# Designing a minibinder for the PNK FHA domain

The target is a PNK FHA domain-containing protein from Euteleostomi, and the sequence here may be just one domain of it. Its binding site is made mostly of loops, with a hydrophobic patch beside a positively charged edge.

Target sequence: MPGFELEQVDGVGGSGSPIHLPDGETVLGRGPFLGVNDKRVSRNHSILENHNGQLRLKPTHLNPCFIQTNIVASPQPLEKDQWHCLKEGDIFSLMPGKYVYRVRLKEEDQTLR

Starting minibinder, 72 residues: MLIIKINAKEGLGIFPVTFYIDEEERKVNAFIFVNTPFKKDRERAIRLKKRLKKILEDLGYEPINIVVIFPN

This is the structural model for those sequences.
């Protein structure tokens, strides 16, 4: 079953349970899916799209989403309403330094046949 | 990369600010957080953004991004 998971990496205990991403579009934001209750994060903060193993993020709110090259790098704001491709290991966030997620590719079996 | 967190004042408003500073390239990203719903604090944060830009430039840094994060 091809897919992606999100691993939250922004603070103590960054080894929490992975968040499974379904195929198609997923709205990211404040709410139970990510467990975010911060008012600076919109309920409709961005859209993730998984299309046959291609993951991309579109920020949809006045407050941006961010990407960073590693956990200690500076977050860079993404342009609103533009798709940004994400790959295994990429890091994005819903706030600078907070609600930070690493993308994990989850294939059915990592052993090649 | 140097990460600095302060509480900056602008008028009656107090705003957390996080700086990400690349000392080698002398480049900075700064993030100003508005934690209250008051309309005046939104105006104050925009003024603080402009003031921080000038301060950073006067100190010899290039402010790549200065982003204000508003409450919903």
């Amino acid at each position: 079953m091809p897919g992606f998971e999100l691993e939250q990496v922004d603070g103590v205990g960054g080894s929490g349970s992975p968040i499974h991403l379904p195929d198609g579009e997923t709205v990211l934001g404040r709410g139970p899916f990510l467990g975010v209750n911060d008012k600076r994060v919109s309920r409709n903060h961005s859209i993730l799209e998984n299309h046959n193993g291609q993951l991309r993020l579109k920020p949809t709110h006045l407050n941006p989403c961010f990407i960073q090259t590693n956990i200690v790098a500076s977050p860079q704001p993404l342009e609103k309403d533009q798709w940004h491709c994400l790959k295994e290991g990429d890091i994005f966030s819903l706030m600078p330094g907070k609600y930070v997620y690493r993308v994990r590719l989850k294939e059915e079996d990592q052993t090649l046949r | 990369m140097l990460i600095i967190k302060i509480n900056a004042k602008e008028g009656l408003g107090i705003f957390p600010v996080t700086f990400y500073i690349d000392e080698e390239e002398r480049k900075v990203n700064a993030f100003i957080f508005v934690n209250t719903p008051f309309k005046k604090d939104r105006e104050r944060a925009i003024r603080l953004k402009k003031r921080l830009k000038k301060i950073l430039e006067d100190l010899g840094y290039e402010p790549i991004n200065i982003v204000v994060i508003f409450p919903n």

Every complex here is modelled, and every binding outcome is predicted from those models rather than measured. Each round makes substitutions in the parent, the best design so far. Target residues are always labelled as such, and all others belong to the binder.

## The central strands and the hydrophobic patch

Round 1. Is binding preserved, improved, or reduced following p.Phe31Val?

Prediction: Greatly reduced. Phe31, on strand 3, rests against target Phe66, Pro75 and Pro96, whereas valine reaches only target Pro96. Asn29, Asn65 and Asn72 also lose hydrogen bonds. Valine is hydrophobic but probably too short to fill this space.

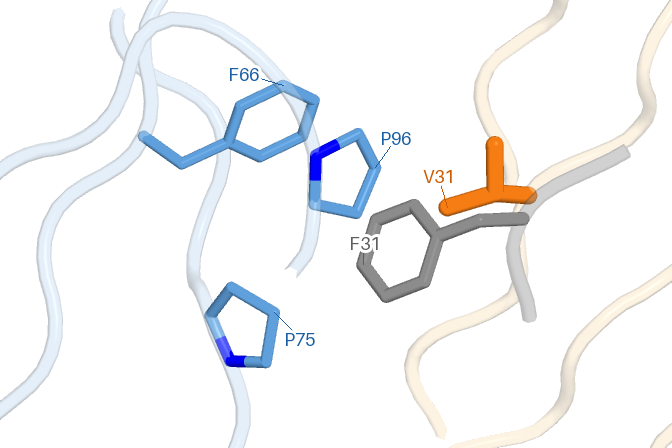
Position 31 in p.Phe31Val beside target Phe66, Pro75 and Pro96, with the old side chain gray, the new one orange and target residues blue. The close-ups each come from a single predicted structure, whose polar contacts are dashed; the text counts only contacts that most of the models share.

Round 2. Does p.Phe31Arg with p.Phe70Ile give a better, worse, or equivalent binder?

Prediction: A far worse binder. In the parent, Phe31 covers the hydrophobic patch, while loop residue Phe70 lies against target Leu62 and bonds through its backbone to target Asn63. The variant cannot be placed reliably, so its contacts are unknown. Burying a charge is a plausible cost, but the substitutions are not tested separately.

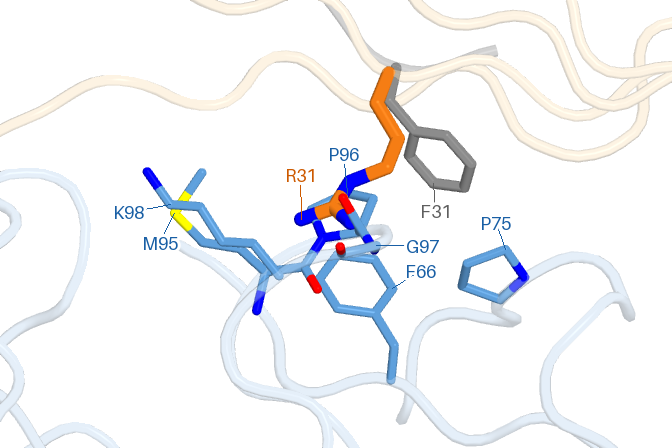
The p.Phe31Arg substitution, overlaid on the parent's pose, near target Phe66, Pro75 and Pro96.

Round 3. What is the binding consequence of p.Ile69Val?

Prediction: Decline. Ile69, on strand 4, touches target Arg40, Phe66 and Pro96. Valine, one carbon smaller, no longer reaches target Phe66, which suggests that packing against this ring matters.

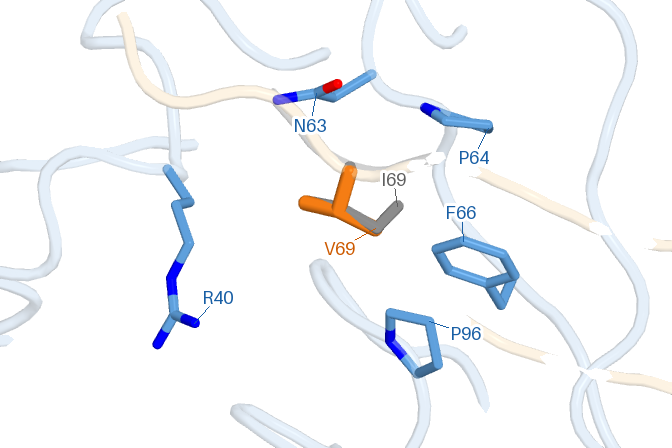
The p.Ile69Val substitution with target Arg40, Phe66 and Pro96.

Round 4. In your view, does p.Phe33Glu with p.Arg42Gln make the binder stick better?

Prediction: No, it makes binding much worse. Phe33, on strand 3, covers target Met95 and Pro96, while glutamate instead forms salt bridges with target Arg40 and Lys98. On helix 1, Gln42 gives up arginine's glancing contact with target Leu62, and elsewhere Asn65 disengages. The salt bridges may not repay the lost hydrophobic packing, though either substitution could contribute.

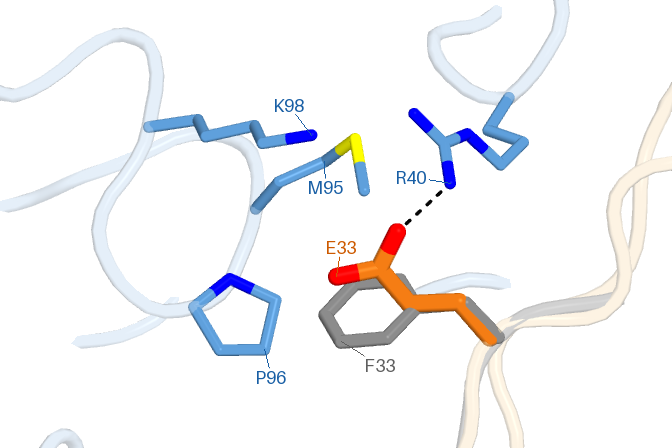
The p.Phe33Glu substitution with target Arg40, Met95, Pro96 and Lys98.

Round 5. Up, down, or flat: how does p.Phe31Asn with p.Asn35Ser affect binding?

Prediction: Sharply down. Like valine, Asn31 keeps target Pro96 but loses target Phe66 and Pro75. In the nearby loop, Ser35 lacks the hydrogen bond that Asn35 makes to target Arg40. Both new side chains may simply fall short of their partners.

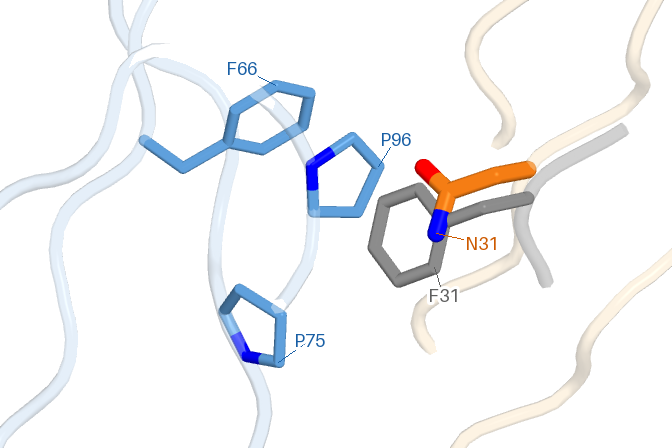
The p.Phe31Asn substitution with target Phe66, Pro75 and Pro96.

Round 6. Is binding preserved, improved, or reduced following p.Met1Gln and p.Phe33Trp?

Prediction: Roughly preserved. At the N-terminus, Gln1 drops methionine's contact with target Ser74. Trp33 retains target Met95 and Pro96 and adds target Arg40. Position 33 seems to have room for a larger ring, although a gain and a loss could be cancelling. Neither substitution is kept.

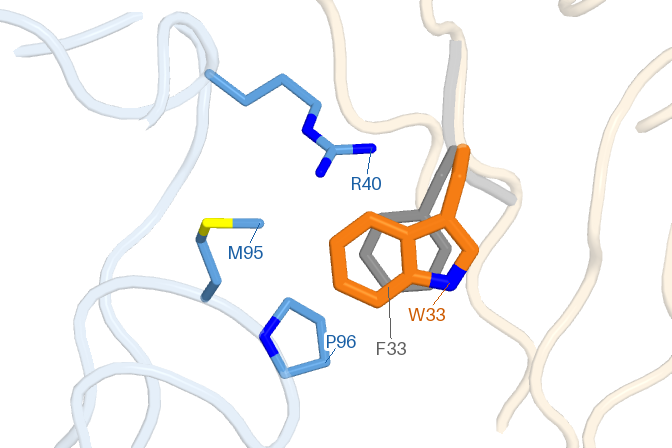
The p.Phe33Trp substitution with target Arg40, Met95 and Pro96.

Round 7. How would you rate p.Phe31Tyr with p.Phe33Tyr: better binder, worse, or equivalent?

Prediction: A much worse binder. Tyr31 trades packing against target Pro75 for a hydrogen bond to its backbone, and Asn29 loses its own bond there. Tyr33 keeps target Met95 but exchanges target Pro96 for target Arg40. Hydroxyl groups may suit this nonpolar patch poorly, though neither tyrosine can be singled out.

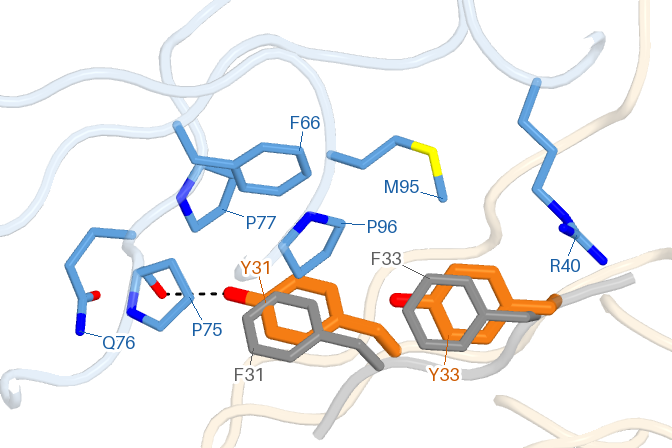
The p.Phe31Tyr and p.Phe33Tyr substitutions with target Arg40, Phe66, Pro75, Met95 and Pro96.

## The polar rim

Round 8. What is the binding consequence of p.Asn29Arg with p.Phe33Leu?

Prediction: None. Asn29, on strand 3, hydrogen-bonds to target Ser74, Gln76 and the Pro75 backbone. Arginine keeps the first of these bonds and lies along target Ser74 and Gln76. Leu33 holds target Met95 but loses target Pro96. New packing perhaps offsets the losses, and the parent stays.

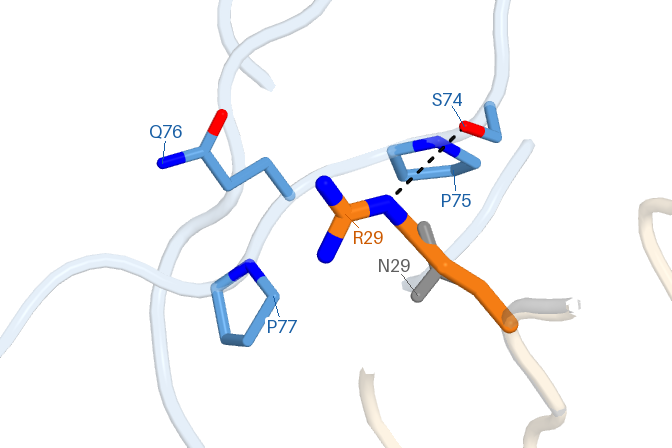
The p.Asn29Arg substitution with target Ser74, Pro75, Gln76 and Pro77.

Round 9. Would you expect p.Asn29Asp to make the binder stick better?

Prediction: No, binding stays roughly where it was. Aspartate still bonds to target Ser74 and Gln76 but has no amide hydrogen to donate to the target Pro75 backbone. That bond therefore appears dispensable. The starting design remains the parent.

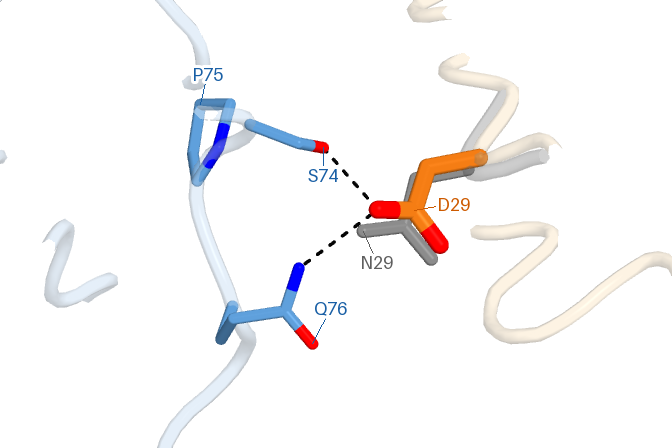
The p.Asn29Asp substitution with target Ser74, Pro75 and Gln76.

## The C-terminal tail, strand 4 and the neighbouring rim

Round 10. Up, down, or flat: how does p.Pro71Glu affect binding?

Prediction: Up. Pro71, in the tail, only grazes target Lys39 and Arg40. Glutamate settles against target Lys39, although Asn72 loses contact with target Ser42. No salt bridge appears, so the gain may come from packing, perhaps helped by the positive surroundings. This variant becomes the parent.

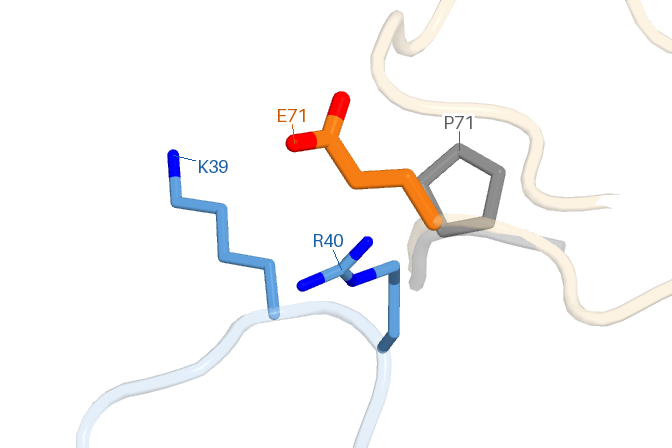
The p.Pro71Glu substitution with target Lys39 and Arg40.

Round 11. Is binding preserved, improved, or reduced following p.Asn65Gln and p.Ile69Leu?

Prediction: Reduced. On strand 4, Gln65 reproduces asparagine's contacts with target Gln76 and Pro77. Leu69 keeps target Phe66 and Pro96 but swaps target Arg40 for target Asn63, and Asn29 loses its bond to target Pro75. These modest shifts do not clearly explain the decline.

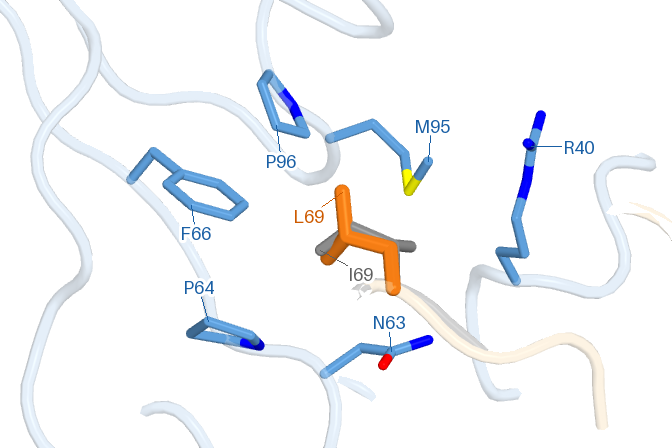
The p.Ile69Leu substitution with target Arg40, Asn63, Phe66 and Pro96.

Round 12. Does p.Val67Ala with p.Glu71Tyr give a better, worse, or equivalent binder?

Prediction: A far worse binder. Val67, on strand 4, sits against target Pro64 and Pro77, and alanine holds neither. Asn29 and Asn65 also lose their bonds to target Gln76. Since Tyr71 still meets target Lys39, a gap at position 67 is the likelier cause, though it is not isolated.

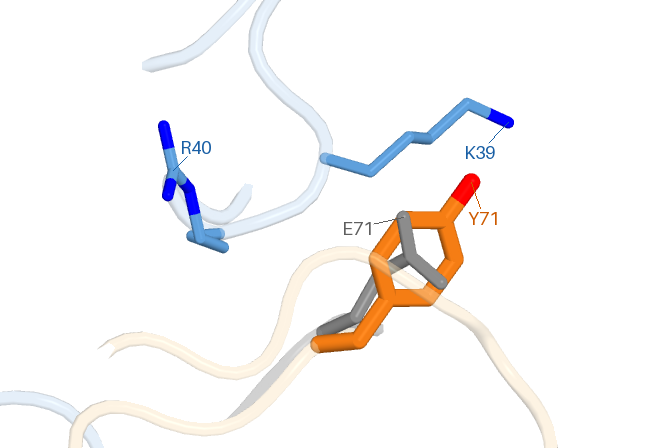
The p.Glu71Tyr substitution with target Lys39 and Arg40.

Round 13. What is the binding consequence of p.Tyr20Phe with p.Asn29Arg?

Prediction: Decline. On strand 2, Phe20 touches target Ser74 and Pro75 just as tyrosine does. Arg29 again trades some hydrogen bonding for packing, and Ile69 slips off target Phe66. Arginine is tolerated in round 8, but with a different partner and parent, so the cause remains open.

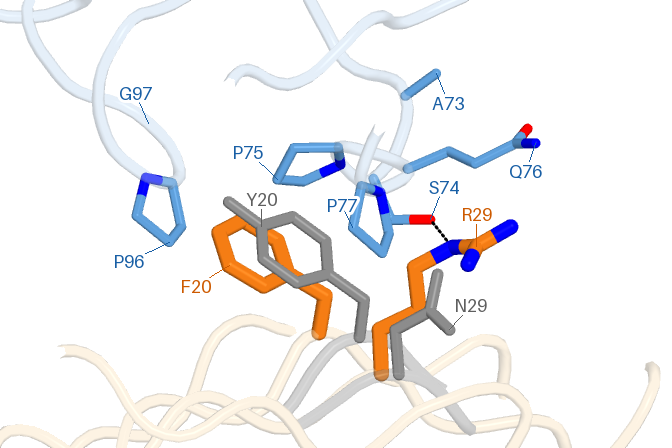
The p.Asn29Arg and p.Tyr20Phe substitutions with target Ser74, Pro75 and Gln76.

Round 14. What is your view: does p.Val68Leu make the binder stick better?

Prediction: No, it makes binding much worse. Either side chain at this strand 4 position only brushes target Asn63. Yet Asn65 loses its bond to target Gln76, and Ile69 loses target Phe66. The extra bulk may act indirectly by shifting the strand.

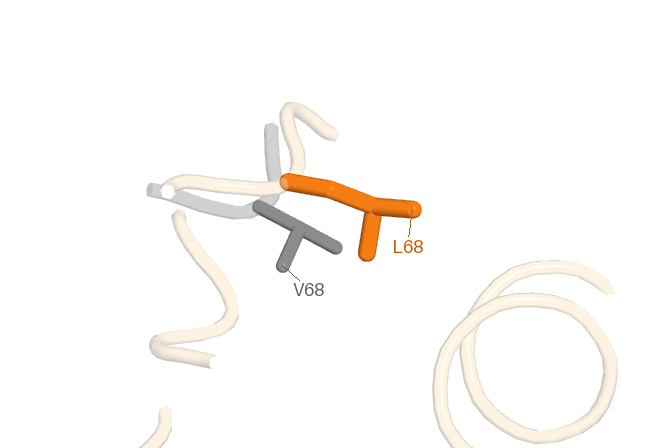
The p.Val68Leu substitution, with no target residue near enough to draw.

Round 15. Up, down, or flat: how does p.Glu71Phe with p.Asn72Gln affect binding?

Prediction: Up. Phe71 lies against target Lys39, as glutamate does. Gln72 keeps the backbone-to-backbone bond with target Lys39 and the hydrogen bond to target His61. It loses asparagine's side-chain bond to the target Lys39 backbone but now nestles against target Lys39, Arg40 and His61, while Ile69 releases target Arg40. Broader packing by the tail may explain the gain, which belongs to the pair. Both substitutions enter the parent.

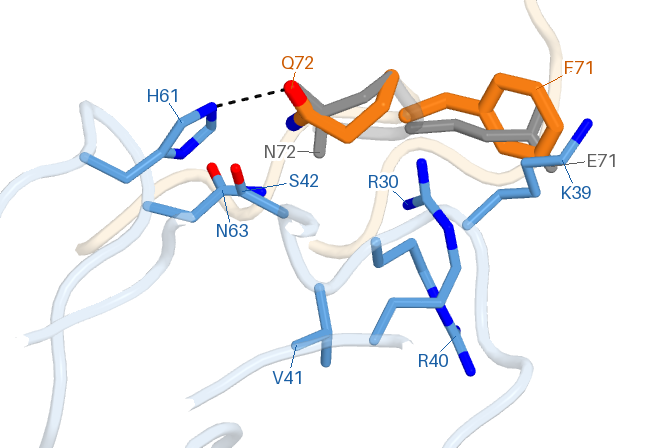
The p.Asn72Gln and p.Glu71Phe substitutions with target Lys39, Arg40, Ser42 and His61.

Round 16. Is binding preserved, improved, or reduced following p.Phe71Asp?

Prediction: Reduced. The ring's packing against target Lys39 gives way to faint contact with target Lys39 and Arg40. Together with round 10, this suggests that reaching the lysine, whose side chain is largely hydrocarbon, matters more than carrying the opposite charge.

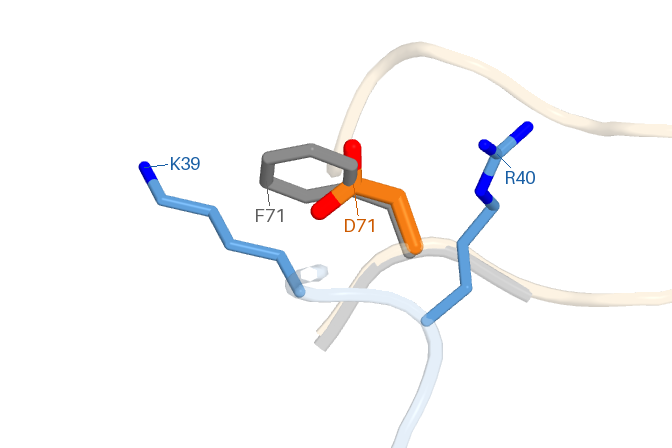
The p.Phe71Asp substitution with target Lys39 and Arg40.

Round 17. How would you rate p.Asn29Tyr: better binder, worse, or equivalent?

Prediction: A much worse binder. Of asparagine's hydrogen bonds, tyrosine keeps only the one to target Gln76. It spreads over target Ser74, Gln76 and Pro77, while Asn65 loses its hold on target Gln76 and Pro77. The rigid ring probably crowds out Asn65 more fully than flexible arginine does.

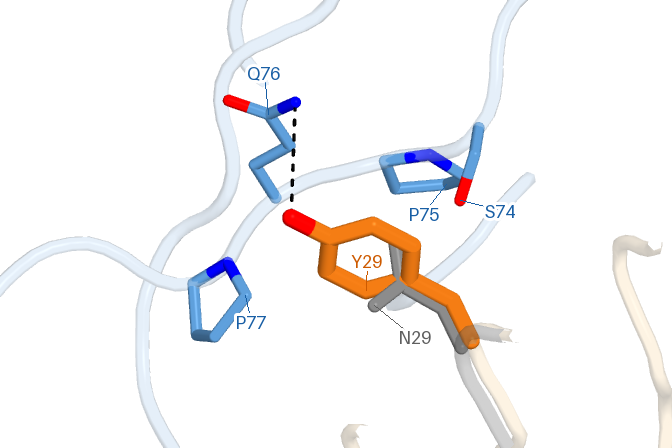
The p.Asn29Tyr substitution with target Ser74, Pro75, Gln76 and Pro77.

## The whole interface

The best design comes from round 15. It differs from the start by p.Pro71Phe and p.Asn72Gln and is predicted to bind far better, with a confidently modelled interface.

Final sequence: MLIIKINAKEGLGIFPVTFYIDEEERKVNAFIFVNTPFKKDRERAIRLKKRLKKILEDLGYEPINIVVIFFQ

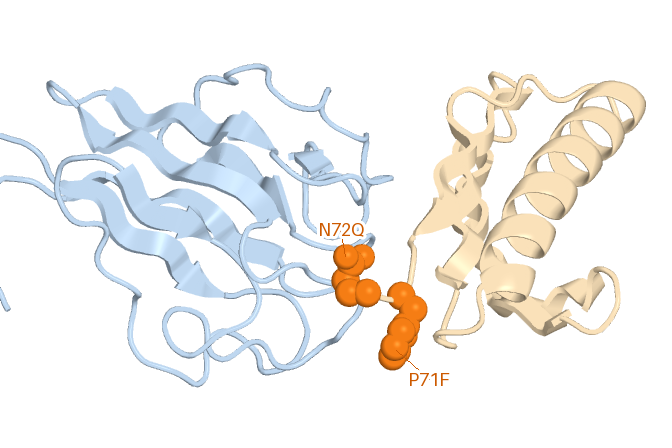
The final complex, with the target pale blue, the binder pale orange and side chains that differ from the start as orange spheres.

The predictions favor a closely fitted hydrophobic centre: Phe31 and Ile69 against target Phe66 and Pro96, and Val67 against target Pro64 and Pro77. Position 33 appears more forgiving, with phenylalanine, tryptophan or leucine covering target Met95.

At the rim, they favor a small polar residue, asparagine or aspartate, at position 29, leaving room for Asn65 beside target Gln76. The best design also retains Tyr20 against target Ser74 and Pro75, Asn35 bonded to target Arg40, and Phe70 against target Leu62. The predicted gains come from the tail, with a side chain at position 71 long enough to lie against target Lys39 and, alongside Phe71, a glutamine at position 72.

The predictions argue against smaller or more polar residues in the centre, a bulky ring at position 29, a short acid at position 71, and enlarging Val68, even though it hardly meets the target.